Ranking nanobody variants against YoeB

The starting design was a nanobody directed at the bacterial endoribonuclease YoeB, and it had no well-defined position on its target. All structures and outcomes described here were computed rather than measured, and remain unverified predictions.

Target sequence: MRLVSDRSAWDDCTHWQTTDRKVLQRINTLIDAALRDPLDGIGKPEQLKYGAAGAWSRRITEEHRLVYLVDGEDLIILQARYHY

Starting nanobody: QVQLQESGGGLVQAGGSLRLSCAASGRTFSSYSMGWYRQAPGKEREFVATIAYVGLTIYADSVKGRFTISRDNAKNTVYLQMNSLKPEDTAVYYCAALRTSRGFVISTNEKDYDYWGQGTQVTVSS

This is the structural model for those sequences.
């Protein structure tokens, strides 16, 4: 299993590493849950109606969402900041 | 090119703790993800933990809650804090580095890792 990030999600994680490490820890917890079961678990996972086909989101906080999709062995992180 | 050197292995009684270190030497770019693997006698090498430059982590189920991976990017060093050690944790522990410029952040697949250390022995007695 690989965790893959596009540039936007990478920049979002860099933001959290420098500004609020508790949020980064929450993101890590959500990623770990998504690696085990992409469709169910913590953070109220839901499939997105718009944007990348097959993408899902989980709640980081009220203001922020983790957006991801699964492609084979890859969990692809598309966004880790803001609401879509 | 990156050279990796593990340290901190040794003999410890069950329930004890050890902290492994892995120093990266040479020119290390901020885009490396770092991992720990282990190999017990007669077994295949297995994933333990990995950490991205940005702090994202993945743990094997067998170590989650007991082991903590961390990194000091200023020192180009990654650590594995191993608590509540069990005899089944006995193995040679390897540090590995993955170049994230290939679009990966972290991976549990050892074939994705570009550089490997020579290993450090951890022995947990009952």
């Amino acid at each position: 299993m690989r965790l893959v990030s596009d540039r936007s999600a990478w920049d979002d994680c860099t933001h959290w590493q420098t500004t609020d490490r508790k949020v980064l820890q929450r993101i890590n917890t959500l990623i770990d849950a998504a690696l085990r079961d992409p469709l169910d678990g913590i953070g109220k996972p839901e499939q997105l109606k718009y944007g990348a086909a097959g993408a899902w989101s989980r709640r980081i906080t009220e203001e922020h969402r983790l957006v991801y999709l699964v492609d084979g062995e890859d969990l692809i992180i598309l966004q880790a900041r803001y609401h879509y | 090119q990156v050279q990796l050197q593990e340290s901190g292995g040794g003999l410890v009684q069950a329930g004890g703790s050890l902290r492994l270190s892995c120093a990266a030497s040479g020119r290390t770019f901020s885009s490396y993800s770092m991992g720990w693997y282990r190999q017990a006698p007669g077994k295949e090498r297995e994933f333990v933990a990995t950490i991205a430059y940005v702090g994202l982590t993945i743990y094997a189920d067998s170590v989650k809650g007991r082991f903590t991976i961390s990194r000091d990017n200023a020192k180009n060093t990654v650590y594995l804090q191993m608590n509540s050690l069990k005899p089944e944790d006995t193995a040679v522990y390897y540090c590995a580095a993955l170049r994230t410029s290939r679009g990966f952040v972290i991976s549990t697949n050892e074939k994705d890792y570009d550089y490997w250390g020579q290993g450090t022995q951890v022995t947990v007695s009952s």

Residues are numbered sequentially along each chain, not by an antibody scheme. Every mutation was in the nanobody, and each mutant was compared with the parent, the best design up to that point.

Val54Leu in CDR2 with Val105Arg in CDR3 ranked lower than the starting design, which remained the parent. One mutation enlarged a hydrophobic side chain and the other added a charge, but neither design could be placed reliably, so no contacts explained the difference.

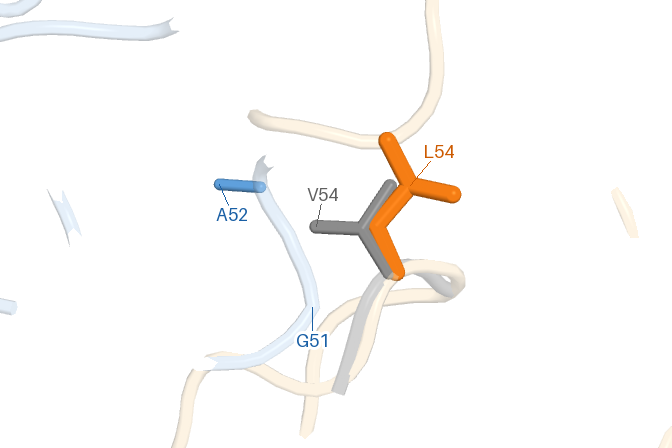
Val54Leu near target Gly51 and Ala52, with the old side chain gray, the new one orange and target residues blue. In every panel, a dashed line is a polar contact in that particular model; only those that persist from model to model count as bonds in the text.

Phe104Trp with Ile106Leu, both in CDR3, gave a large predicted gain and became the parent. The nanobody now took a defined position. Leu106 packed against target Leu3, and their backbones formed a hydrogen bond, as neighboring strands do. Trp104 only grazed target Leu3 and Val4. This suggested that leucine mattered more, although neither mutation was tried alone.

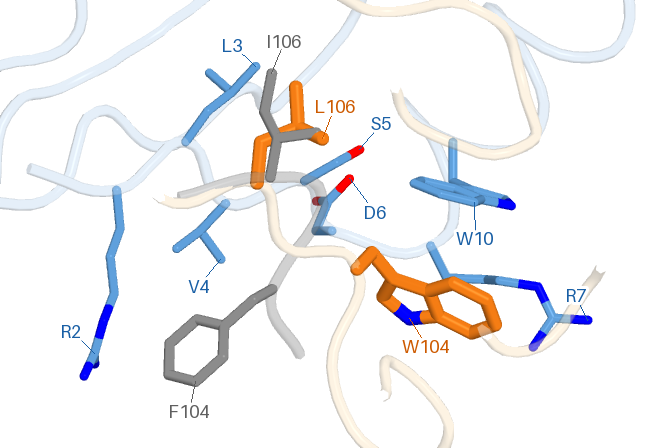
Phe104Trp and Ile106Leu beside target Arg2 through Arg7 and Trp10.

Leu56Gln with Thr108Met ranked far lower. In the parent, Leu56 lay against target Leu3 and Cys13, while Thr108 hydrogen-bonded to the backbone of target Met1 through both its own backbone and its hydroxyl. The mutant had no settled position, plausibly because glutamine brought polarity to a hydrophobic patch and methionine lacked the hydroxyl.

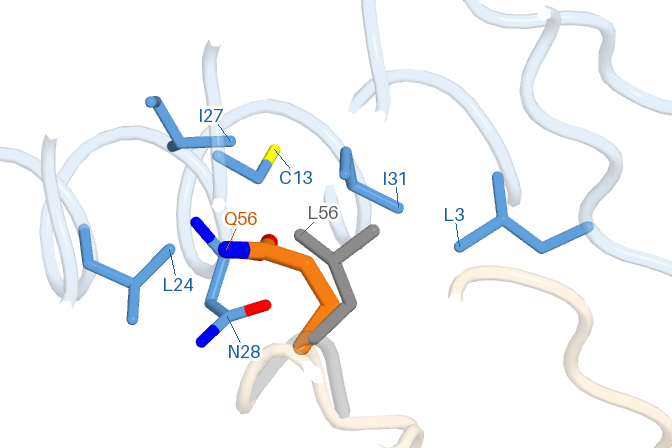
Leu56Gln among target Leu3, Cys13, Leu24 and Ile31.

Gly55His with Leu56Tyr was strongly disfavored by the calculation. The backbone of Gly55 had hydrogen-bonded to target Asn28, next to the packing made by Leu56. Adding two rings may have crowded this loop against the target's helices, and the mutant could not be placed with confidence.

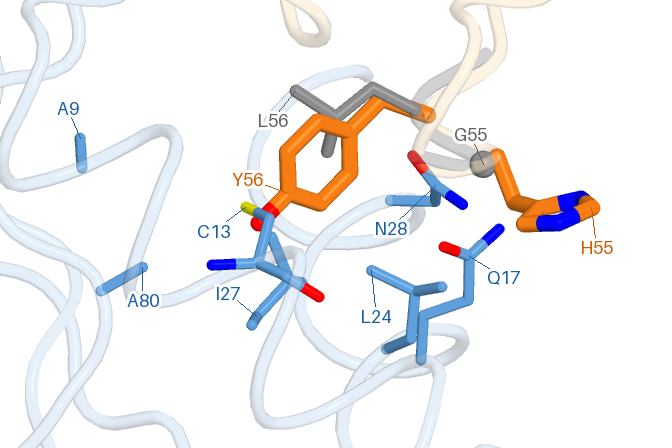
Gly55His and Leu56Tyr near target Cys13, Gln17, Leu24 and Asn28.

Leu56Thr with Thr108Phe was predicted to bind much worse, and its placement became uncertain. Threonine offered less hydrophobic surface than leucine for target Leu3 and Cys13, while phenylalanine could not reproduce the side-chain hydrogen bond to target Met1. Either change could have been responsible.

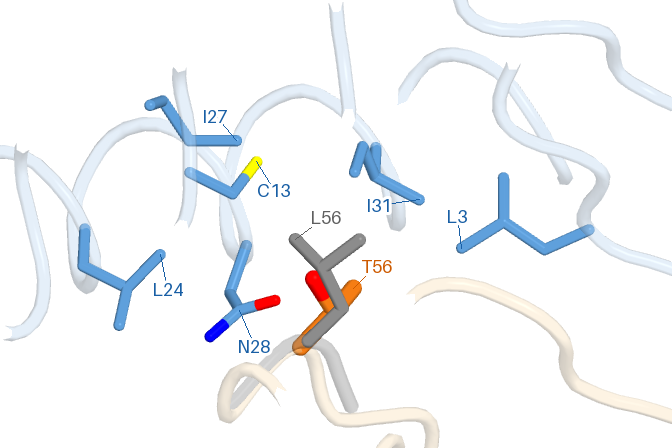
Leu56Thr among target Leu3, Cys13, Ile27 and Ile31.

Asn109Glu with Asp112Gln brought a large predicted loss. Asn109 had hydrogen-bonded to the backbone of target Met1, and Asp112 had formed a salt bridge with target Arg2. The mutations removed a hydrogen-bond donor from the first position and the charge from the second, which may be why no clear binding mode remained.

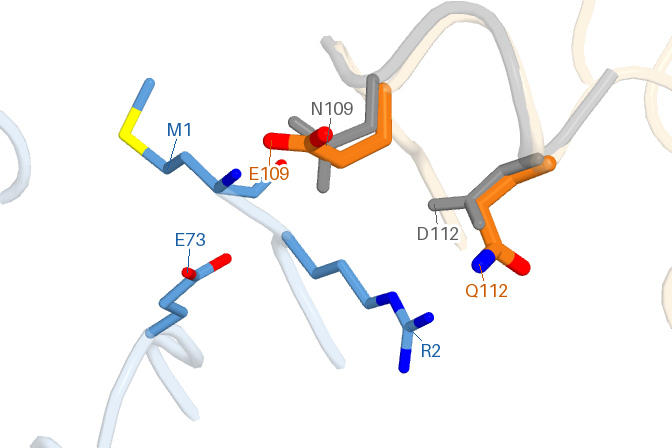
Asn109Glu and Asp112Gln near target Met1, Arg2 and Glu73.

Thr57Asn with Trp104Ala ranked far below the parent and had no dependable placement. Thr57 had bonded to target Asn28 only through its backbone, and Trp104 had made just glancing contact, so the contacts did not readily explain a loss this large.

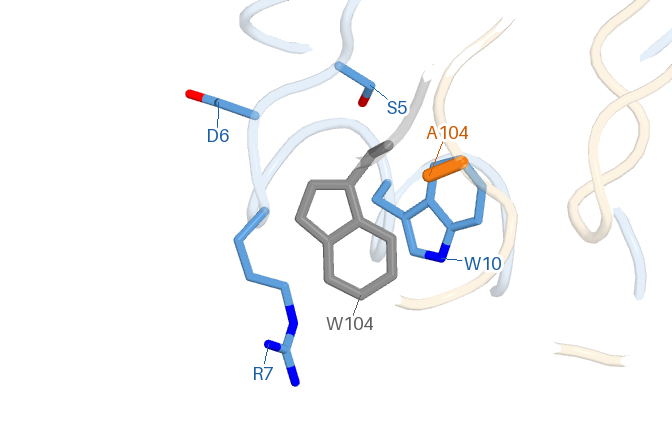
Trp104Ala beside target Ser5, Asp6, Arg7 and Trp10.

Val54Leu with Trp104Phe was predicted to impair binding severely. Val54 had nestled against Trp10, Cys13 and Thr14 on a target helix, where the longer leucine may not have fitted. Position 104, only lightly engaged in the parent, stayed aromatic. Without a defined position for the mutant, the cause remained uncertain.

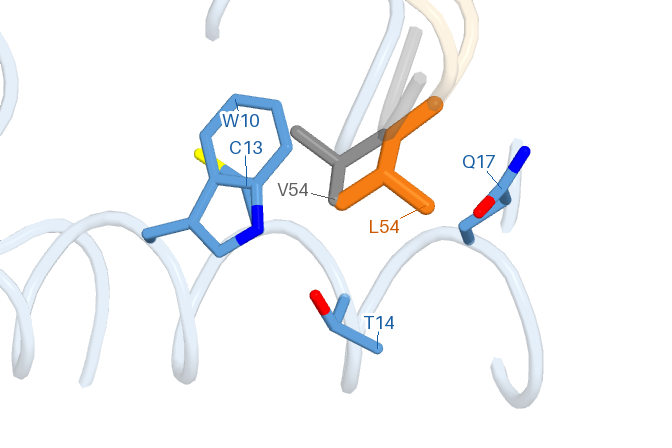
Val54Leu against target Trp10, Cys13, Thr14 and Gln17.

Leu56Ile with Arg102Gly ranked higher, and both mutations were carried forward. Where leucine had touched target Leu3 and Cys13, Ile56 met Cys13, Leu24, Asn28 and Ile31. Arg102 had made no lasting contact, whereas Gly102 formed a main-chain hydrogen bond with target Arg7. Isoleucine's branching may have suited the space between the helices, and glycine's flexibility may have let CDR3 approach more closely.

Elsewhere, Ile58 and Trp104 now packed against target Leu3, and Thr57 added a hydrogen bond to target Asn28. In exchange, Val54 left target Thr14, and the backbones of Tyr53 and Gly55 lost their bonds to target Gln17 and Asn28, respectively.

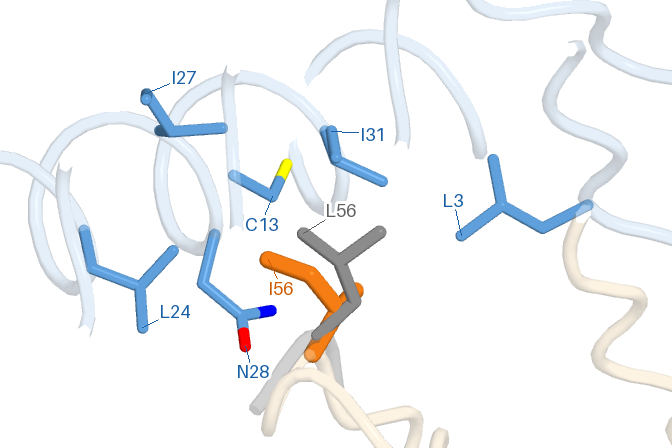
Leu56Ile among target Leu3, Cys13, Leu24, Asn28 and Ile31.

For Val105Ala with Asp112Glu, the result was a large predicted loss and an unresolved binding mode. Val105 had rested on target Val4, while Asp112 by now only brushed target Arg2. Reduced hydrophobic contact along the target strand was a plausible cause, though the longer acidic side chain could also have contributed.

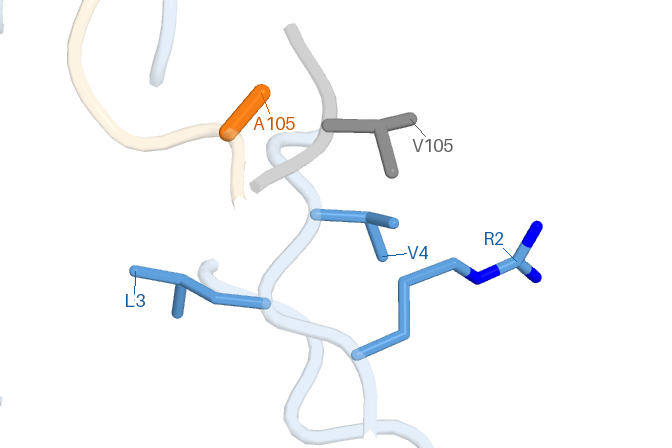
Val105Ala beside target Arg2, Leu3 and Val4.

Val54Gly with Trp104Ile was heavily disfavored and left the nanobody without a reliable position. In this parent, Val54 packed against target Trp10 and Cys13, and Trp104 lay against target Leu3, Ser5 and Trp10 while hydrogen-bonding to Ser5. Removing one side chain and replacing the other's flat ring probably stripped away much of the packing around Trp10.

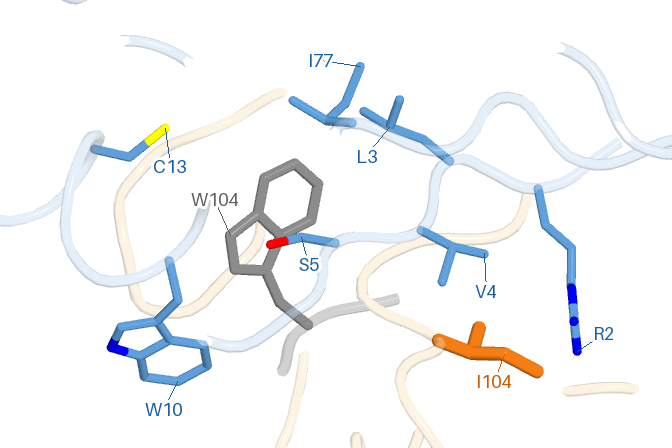
Trp104Ile near target Leu3, Ser5, Trp10 and Cys13.

Thr57His with Trp104Phe was predicted to improve binding, and this mutant became the parent. His57 kept threonine's hydrogen bonding to target Asn28 and also packed against it. Phe104 retained the packing on target Leu3, Ser5 and Trp10 and bonded to Ser5 through its backbone, suggesting that the smaller ring sufficed. Gly55 regained its bond to target Asn28, while Val54 lost a backbone bond to target Gln17 and Ile56 drew away from target Leu24 and Asn28. The tolerance of phenylalanine here pointed to Val54Leu as the liability in their earlier pairing, although the parents differed.

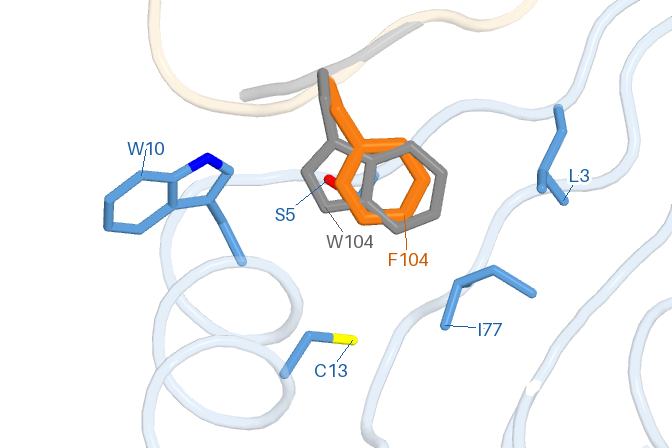
Trp104Phe near target Leu3, Ser5, Trp10 and Ile77.

Tyr53Phe with Ser107Asn ranked far lower, though the nanobody kept a defined position. Tyr53 had packed against target Trp10, whereas Phe53 instead made a backbone hydrogen bond to target Gln17. Asn107 lay against target Arg2 as serine had. Val54 regained target Thr14, but Gly102 lost its bond to target Arg7, so a shift affecting both loops may have underlain the loss.

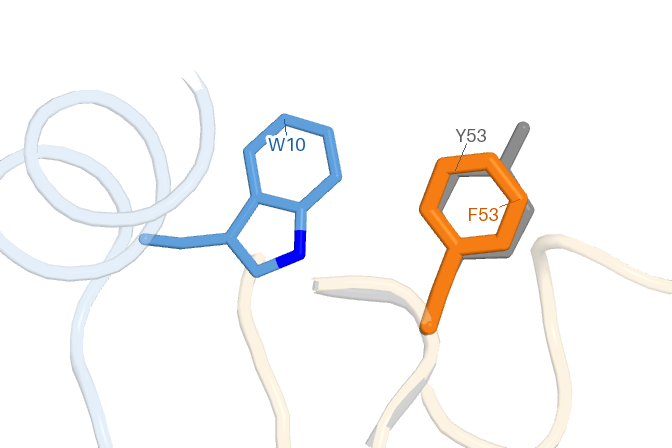
Tyr53Phe beside target Trp10.

Tyr53Met with Phe104Tyr was predicted to bind far worse. Met53 only skimmed target Trp10 and Gln17. Tyr104 kept the backbone pairing with target Ser5 and the packing on Ser5 and Trp10, but lost target Leu3 and the additional bond to Ser5. Methionine may have been a poor substitute for a ring, and the new hydroxyl may have been ill suited to the hydrophobic surface near Leu3.

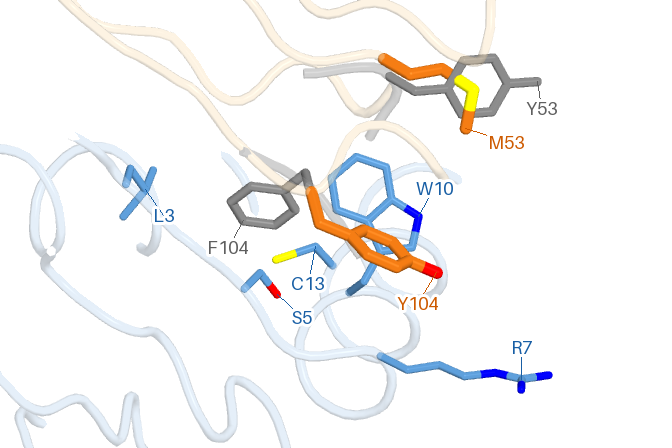
Tyr53Met and Phe104Tyr near target Leu3, Ser5, Arg7 and Trp10.

Gly103Ser with Ser107Leu produced a large predicted loss, with no clear placement. Gly103 had lightly touched target Ser5, Asp6, Arg7 and Trp10, and Ser107 had sat against target Arg2. Both replacements were larger and may have kept CDR3 from lying close along the strand.

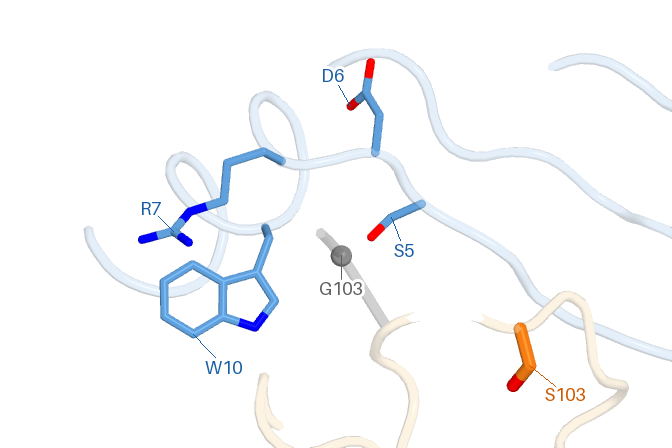
Gly103Ser beside target Ser5, Asp6, Arg7 and Trp10.

Ile56Asn with Ser107Tyr ranked much lower and could not be positioned reliably. Ile56 had packed against target Cys13 and Ile31, a surface unlikely to satisfy asparagine's polar amide. Tyrosine may also have been too bulky for serine's place beside target Arg2.

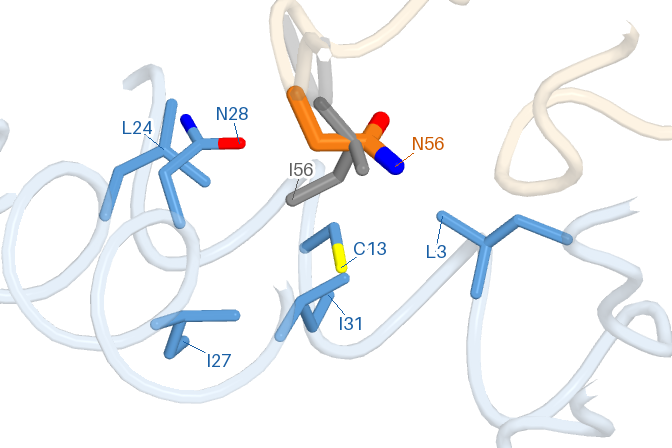
Ile56Asn among target Cys13, Leu24, Asn28 and Ile31.

The best design overall was the Thr57His and Trp104Phe mutant, which ranked far above the start and had a confidently predicted interface. It carried Leu56Ile, Thr57His, Arg102Gly and Ile106Leu, with position 104 back at its original phenylalanine.

Final nanobody: QVQLQESGGGLVQAGGSLRLSCAASGRTFSSYSMGWYRQAPGKEREFVATIAYVGIHIYADSVKGRFTISRDNAKNTVYLQMNSLKPEDTAVYYCAALRTSGGFVLSTNEKDYDYWGQGTQVTVSS

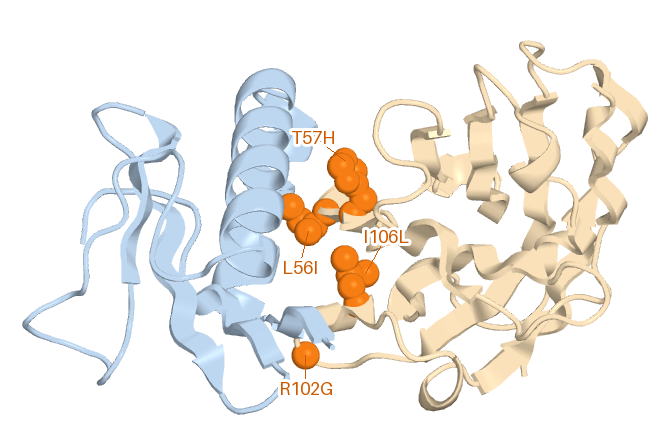
The final complex, with YoeB pale blue, the nanobody pale orange and side chains that differ from the start as orange spheres.

The predictions favored a CDR3 that paired with the target's N-terminal segment, with the backbones of Gly102, Phe104, Leu106 and Thr108 bonding to target Arg7, Ser5, Leu3 and Met1, respectively. The preferred residues were glycine at 102 and 103, phenylalanine or tryptophan at 104, valine at 105, leucine at 106, and small hydroxyl-bearing side chains at 107 and 108. Against the helices, they favored Tyr53 and a compact Val54 on target Trp10, Gly55 and His57 at target Asn28, and aliphatic side chains at 56 and 58. Framework Asp61 and Lys64 added salt bridges to target Arg36 and Asp32, respectively, although Lys64 also lay near the like-charged Arg36.

Because mutations came in pairs, each preference remained an inference. The calculation generally disfavored polar or aromatic residues at 56, extra bulk at 54, 55, 103, 107 or 108, smaller side chains at 54 or 105, and loss of the ring at 53 or 104.